Researcher: A phenylalanine sits among aliphatic and charged residues at a helical site on our target, the cell fate regulator YmcA from Kurthia. The binder is a nanobody, and both chains are numbered sequentially.

Target: MPERFSNEDIKRKAQQIAAQIEQSEEVAFFKRAEAQLNNNKKVQKKIAEIKLLQKQAVNLQHYGKYAAQHEVEAKIDALQQEIDDMPIVDQFKGVHKDVNELLQLVAKTMADHLEK

Starting nanobody: EVQLVESGGGLVQPGRSLTLSCAASGFTIRGLVMTWYRQAPGKQRELVAFIDSGGTNYADSVKGRFTISRDNAKNSIYLQMNSLRPEDTALYYCAAGDWFSGLFPDHADYWGQGTQVTVSS

This is the structural model for those sequences.
């Protein structure tokens, strides 16, 4: 038995939901927070430092220098904690989770329409 | 050298459980966002769960049934899948990237090849 809505009805509803998501206050706040984080030199510097330390940890492990590896890993953890303690990062992660859940619903609704 | 390798997939009956594993080599997962995706044939890839330093996040369709976990010492993540349904049938992928990567499909730095999970009677 076919679903309650036709394929065209489902596509139209998915398009309406996508438009509502793009206009939502949550998405607008997310985009502003993302821009502020991308322009935040402290955050970007810490992310770049983590990436360098990650490469160092892999190299140290490869050469069996485990005590030095553990020191580098501790620096990664400390930098990650510094980032997580920033209020804008905490806000961003909360809003981002909500937006991701909405985007996943839209993607699933569209995929189910195309596969029916 | 640089790999994510998923394992633990298989054919199971509805209502049963599976544990998927994803092991990284050639890079450390410490400091990365780790994500499970799944894709059924002919459907779009969907986010199942991700784990970062601040916690875990789940798709609504799996909340309460699936649990993601991380073991930095083993350089691995896991997905405990309980109360499996036929709708969970898919190829399950592991992915790794910076703290944005788990939020947008196809933005991860590293991808695995996937492990098949089939839920059928």
């Amino acid at each position: 038995m076919p679903e309650r809505f036709s394929n065209e009805d489902i596509k139209r509803k998915a398009q309406q939901i996508a438009a509502q998501i793009e206009q939502s206050e949550e998405v607008a706040f997310f985009k502003r927070a993302e821009a502020q984080l991308n322009n935040n030199k402290k955050v970007q510097k810490k992310i770049a430092e983590i990436k360098l330390l990650q490469k160092q940890a892999v190299n140290l492990q490869h050469y069996g220098k485990y005590a030095a590896q553990h020191e580098v890993e501790a620096k990664i953890d400390a930098l990650q904690q510094e980032i997580d303690d920033m209020p804008i990062v905490d806000q961003f992660k909360g809003v981002h989770k909500d937006v991701n859940e909405l985007l996943q619903l839209v993607a699933k609704t569209m995929a189910d329409h195309l596969e029916k | 050298e640089v790999q994510l390798v998923e394992s633990g997939g298989g054919l199971v009956q509805p209502g049963r459980s599976l544990t998927l594993s994803c092991a990284a080599s050639g890079f450390t997962i410490r400091g990365l966002v780790m994500t499970w995706y799944r894709q059924a044939p002919g459907k779009q890839r969907e986010l199942v769960a991700f784990i970062d330093s601040g916690g875990t996040n789940y798709a609504d369709s799996v909340k309460g049934r699936f649990t993601i976990s991380r073991d930095n010492a083993k350089n691995s993540i896991y997905l405990q899948m309980n109360s499996l349904r036929p709708e969970d049938t898919a190829l399950y992928y592991c992915a790794a990237g910076d703290w944005f990567s788990g939020l947008f499909p196809d933005h991860a730095d590293y991808w695995g090849q996937g492990t098949q999970v089939t839920v059928s009677s």

How do they meet?

Modeller: The nanobody's CDR1 lies against target Gln54, Glu73 and Asp77, CDR2 reaches target Lys93, and CDR3 covers the hydrophobic patch around that phenylalanine, Phe92. Every structure and binding effect here is computed, not measured. Each step is compared with the parent, the best design so far.

Researcher: Take R30K with N57Y. Arg30 in CDR1 forms salt bridges with target Glu73 and Asp77, and Asn57 in CDR2 touches target Lys97.

Modeller: The pair is predicted to impair binding, and no reliable pose emerges. Lysine may bridge the acids less well, but either mutation could be responsible.

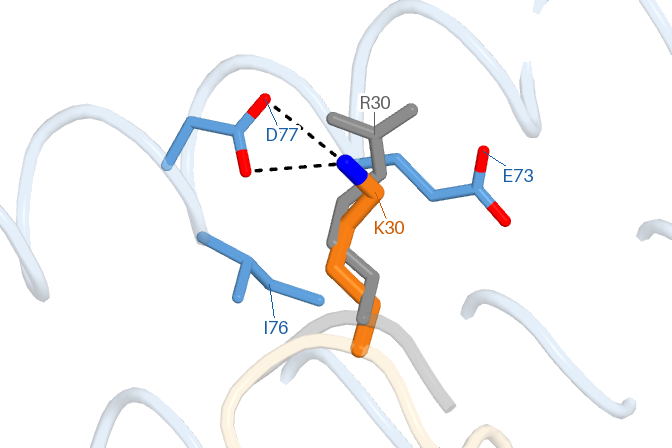
R30K near Glu73, Ile76 and Asp77, with the old side chain gray, the new one orange and target residues blue. Each close-up shows one of several predicted models, with close polar atoms joined by dashes; some don't hold up in repeat predictions, and the text doesn't count them.

Researcher: What about T28E with D52Q? Thr28 in CDR1 rests on target Gln54, while Asp52 in CDR2 pairs with target Lys93.

Modeller: This scores below the parent, with an uncertain pose. Losing the charge opposite Lys93 could hurt, as could adding an acid near target Glu73.

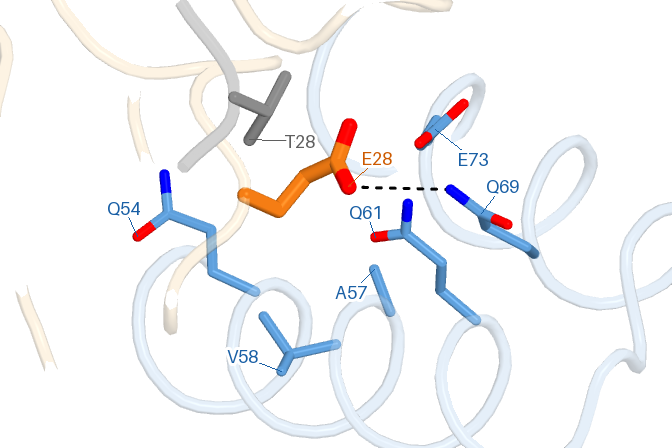
T28E near target Gln54, Val58 and Glu73.

Researcher: And L32T? This CDR1 leucine only grazes target Gln54.

Modeller: It is expected to be a much stronger binder and becomes the parent. Thr32 also just grazes Gln54, but binder Phe27 now packs there, Thr28 makes a backbone-to-backbone hydrogen bond with it, and binder Asp109 pairs with target Lys51. The smaller residue may let the loop settle.

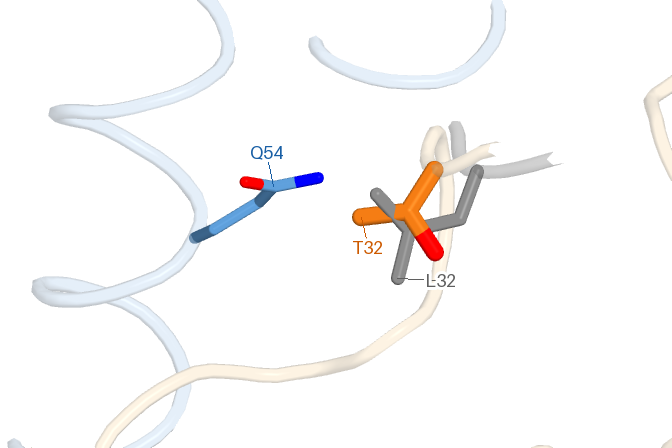
L32T beside target Gln54.

Researcher: F27H changes the CDR1 ring now lying against target Gln54.

Modeller: It scores far below the parent. Histidine keeps the packing and adds a hydrogen bond to Gln54, so the contacts don't explain the drop.

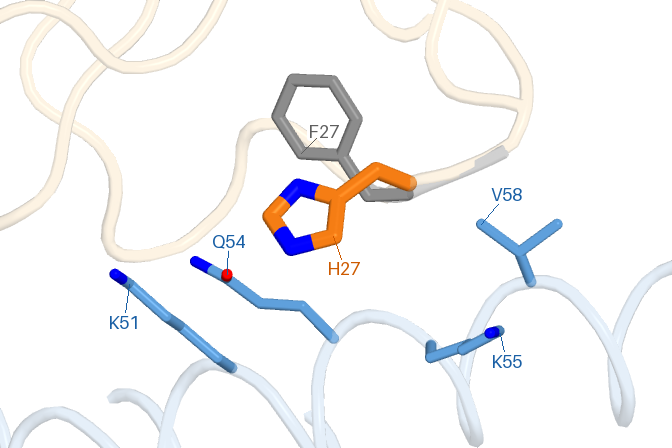
F27H near target Lys51, Gln54, Lys55 and Val58.

Researcher: In CDR3, Phe100 contacts target Leu37, Asn38 and Phe92. What does F100I do?

Modeller: It is predicted to be strongly deleterious. Isoleucine keeps Leu37 and Asn38 but loses Phe92. Binder Asp98 gains a salt bridge to target Lys51, while the Phe27 packing and Thr28 backbone bond disappear. In this parent, the change seems to unsettle CDR1.

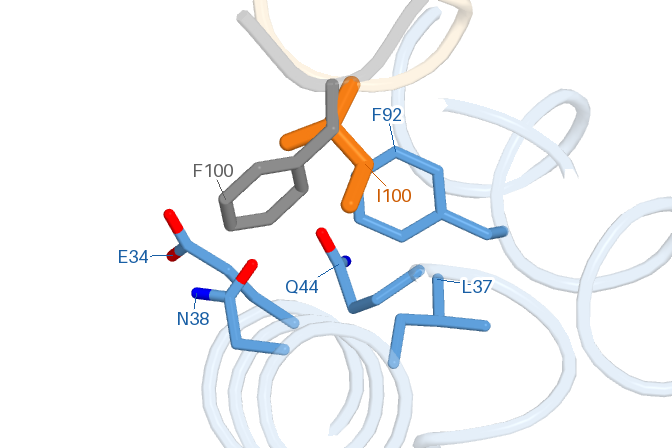
F100I near target Leu37, Asn38 and Phe92.

Researcher: R30S replaces the arginine that bridges target Glu73 and Asp77 and has a backbone hydrogen bond with target Gln54.

Modeller: Predicted binding is severely impaired, and the pose is unresolved. Serine presumably lacks both the reach and the charge for those acids.

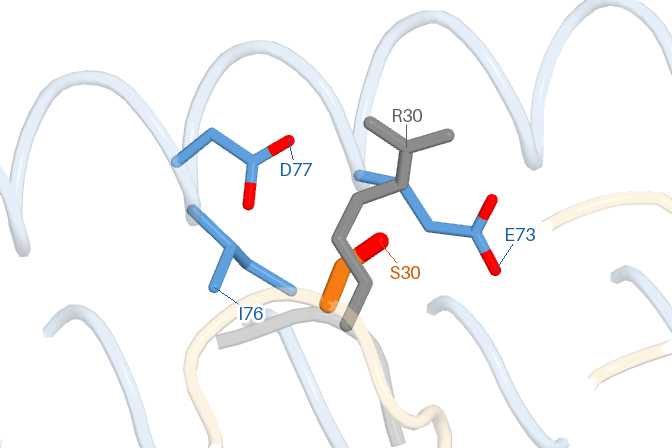
R30S near target Glu73, Ile76 and Asp77.

Researcher: And R30N, putting an amide in place of that same bridging arginine?

Modeller: This too is expected to be a much weaker binder, with no dependable placement. A neutral polar group apparently cannot replace the salt bridges.

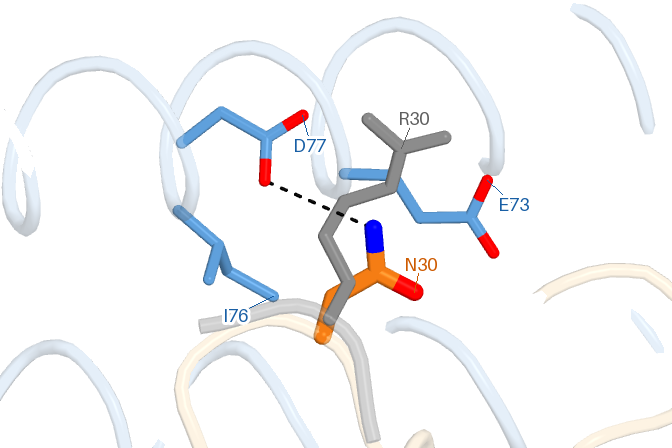
R30N near target Glu73, Ile76 and Asp77.

Researcher: Gly31 in CDR1 lightly brushes target Ile50, Gln54, Ile76 and Gln80. How does G31Q fare?

Modeller: It scores far below the parent and cannot be placed reliably. There may be little room for a side chain, or the loop may need glycine's flexibility.

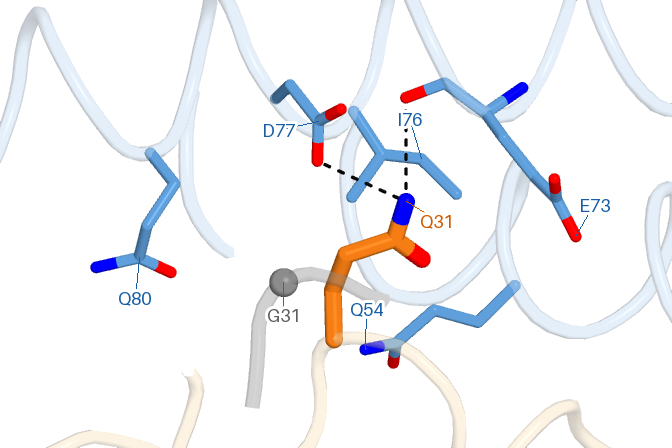
G31Q near target Gln54, Ile76 and Gln80.

Researcher: D98T and Y110V come together in CDR3. Asp98 leans on target Ile47, and Tyr110 skims target Lys55.

Modeller: The step is predicted to be deleterious. Thr98 still meets Ile47, while Val110 makes no consistent contact. Removing an acid near target Lys51 might matter, but the mutations aren't separated.

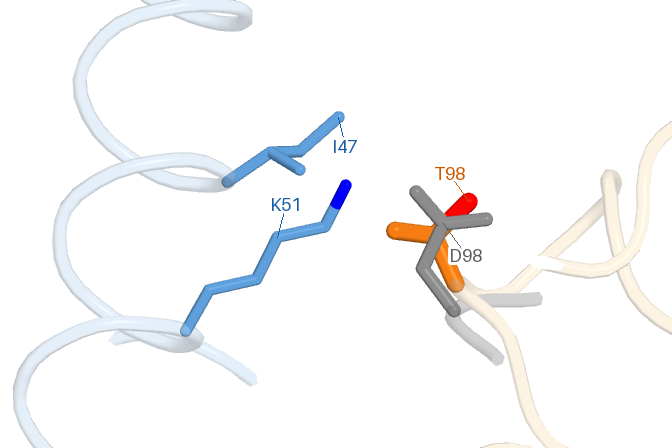
D98T beside target Ile47 and Lys51.

Researcher: What of W99S with F104G, also in CDR3? Trp99 lies against target Phe92 and Lys93, and Phe104 against target Phe30 and Phe92.

Modeller: The pair is predicted to be roughly neutral, so the parent stays. Ser99 hydrogen-bonds to target Gln80 and binder Phe100 gains target Val43 and Ile47, while Gly104 has no steady partner. Gains and losses may cancel.

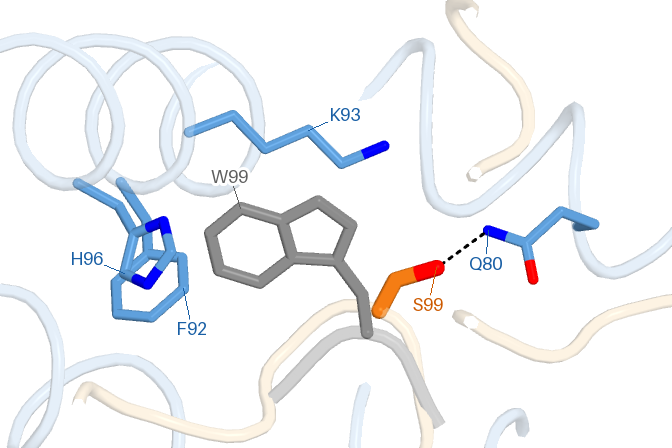
W99S near target Gln80, Phe92 and Lys93.

Researcher: F100E puts an acid where the ring meets target Leu37, Asn38 and Phe92.

Modeller: A much weaker binder is expected, and no clear pose results. Burying a charge against this largely hydrophobic patch is probably costly.

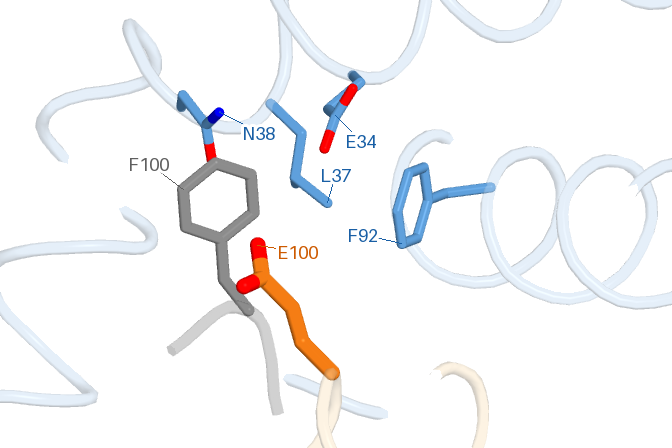
F100E near target Glu34, Leu37, Asn38 and Phe92.

Researcher: And T28Y? Thr28 packs against target Gln54, and their backbones share a hydrogen bond.

Modeller: It is predicted to impair binding greatly. The pose is uncertain, but a bulky ring may prevent the backbones from approaching closely.

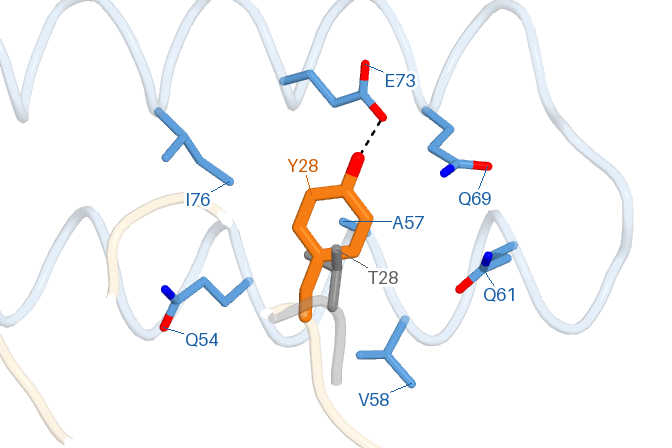
T28Y near target Gln54, Ala57 and Val58.

Researcher: G31N changes the glycine that skims target Gln54, Ile76 and their neighbours.

Modeller: It scores below the parent. Asn31 touches Ile76 and hydrogen-bonds to target Asp77, and binder Thr32 bonds to Gln54, but Phe27 loses its packing. As with glutamine, fitting a side chain here may distort CDR1.

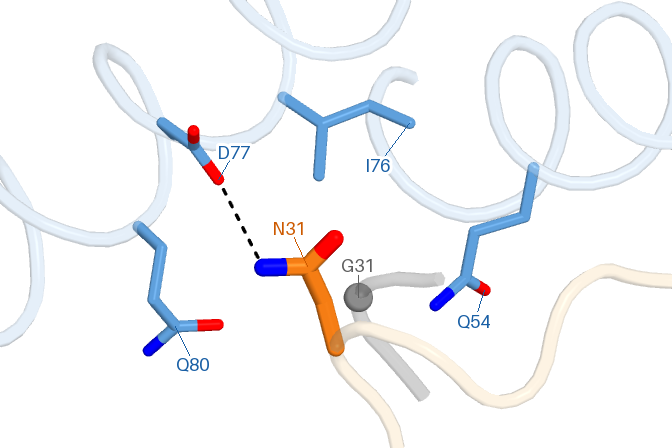
G31N near target Gln54, Ile76 and Asp77.

Researcher: What about W99S alone, removing the tryptophan from target Phe92 and Lys93?

Modeller: It is predicted to improve binding and is carried forward. Ser99 bonds to target Gln80, and binder Phe100 gains target Val43, Ile47 and Val89, perhaps using the vacated room. This suggests F104G cancels the benefit in the earlier pair.

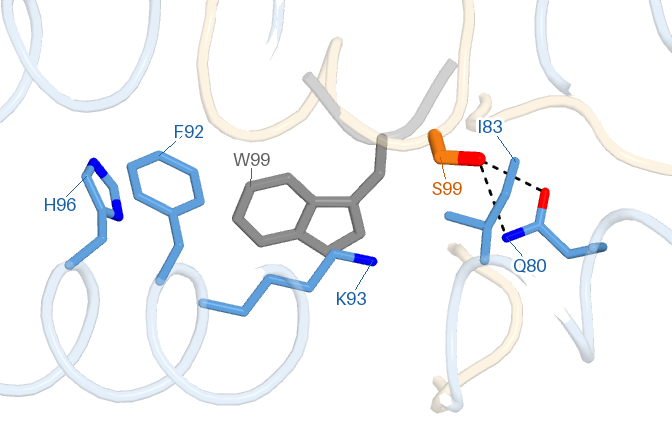
W99S near target Gln80, Ile83, Phe92 and Lys93.

Researcher: Now F100I with F104R. Phe100 spans the target's hydrophobic patch, including Leu37, Ile47, Val89 and Phe92. Phe104 touches target Phe30, Glu34 and Phe92.

Modeller: Together they are predicted to be beneficial, and both enter the parent. Ile100 retains Leu37, Ile47 and Val89, and Arg104 forms a salt bridge with Glu34. Binder Asp106 no longer sits near that acid, and binder Asp98 pairs with target Lys51. Better charge matching is a plausible reason, though neither mutation is isolated here. The earlier F100I result belongs to a parent with Trp99 and Phe104.

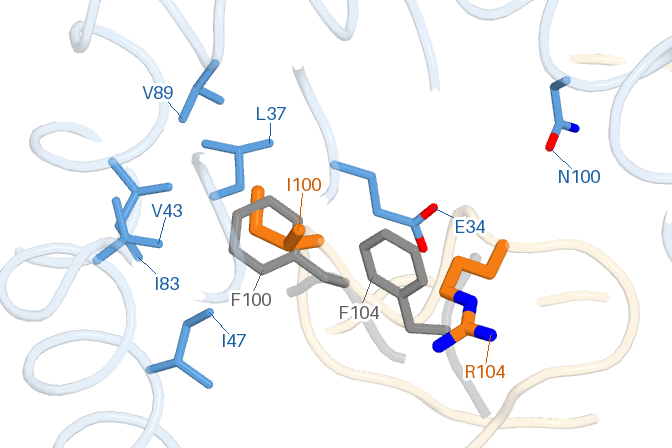
F100I and F104R near target Glu34, Leu37, Ile47 and Val89.

Researcher: How about D98Y with I100F? Asp98 touches target Ile47 and pairs with Lys51, while Ile100 sits on target Leu37, Ile47 and Val89.

Modeller: That scores far below the parent. Tyr98 spreads over target Ile47, Ile50, Lys51 and Gln54, hydrogen-bonding to Gln54, while Phe100 keeps Leu37 and Val89. The pose shifts, losing the salt bridge, Ser99's bond to target Gln80 and binder Leu103's contact with target Lys93. The added bulk may displace CDR3.

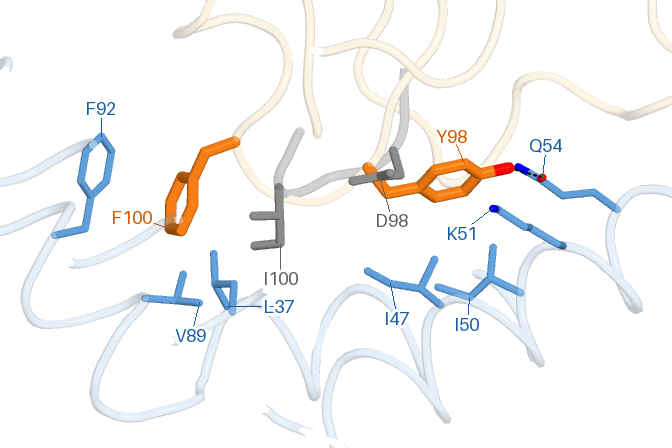
D98Y and I100F near target Leu37, Ile47, Lys51 and Gln54.

Researcher: I100A trims the side chain resting on target Leu37, Ile47 and Val89.

Modeller: It is expected to be a weaker binder. Alanine reaches only Ile47, and Asp98 loses its salt bridge. Binder Thr32 bonds to target Gln54, binder Ser53 touches target Gln80, and Ser99's bond to Gln80 becomes a backbone one. These gains apparently don't make up for the losses.

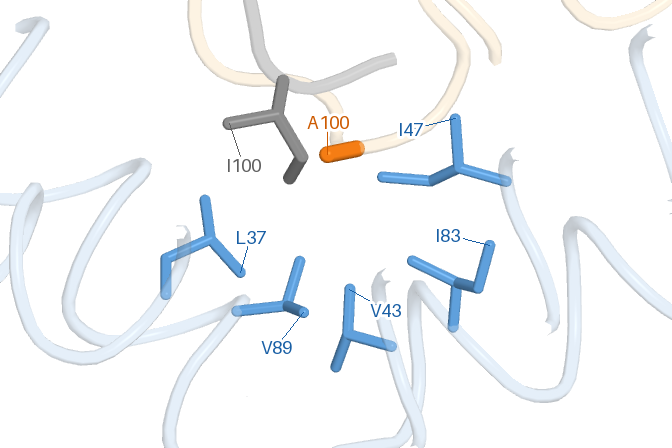
I100A near target Leu37, Ile47 and Val89.

Researcher: Which design comes out best overall?

Modeller: The one carrying L32T, W99S, F100I and F104R. It is expected to be a much stronger binder than the start, and its interface is confidently modelled.

Its sequence: EVQLVESGGGLVQPGRSLTLSCAASGFTIRGTVMTWYRQAPGKQRELVAFIDSGGTNYADSVKGRFTISRDNAKNSIYLQMNSLRPEDTALYYCAAGDSISGLRPDHADYWGQGTQVTVSS

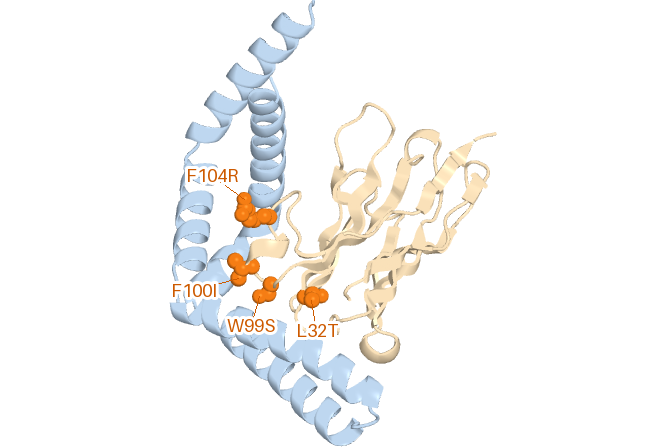
The final complex, with the target pale blue, the binder pale orange and side chains that differ from the start as orange spheres.

Researcher: What does this target want from a binder?

Modeller: In CDR1, the predictions favor Arg30 against target Glu73 and Asp77, Phe27 and Thr28 against target Gln54, glycine at 31, and threonine over leucine at 32. In CDR2, Asp52 pairs with target Lys93 and Ser53 bonds to target Asp84, though neither is tested alone.

In CDR3, they favor a small polar Ser99 by target Gln80 and a sizeable hydrophobic residue at 100 on target Leu37, Ile47 and Val89, with isoleucine's suitability apparently depending on its neighbours. Complementary charges flank this patch: binder Asp98 and Asp109 for target Lys51, and Arg104 for target Glu34.

They disfavor short neutral residues at binder position 30, histidine at 27, bulk at 28 or 31, and an acid or alanine at 100. Extra local contacts are no guarantee of a predicted gain, especially when they disturb the rest of a loop.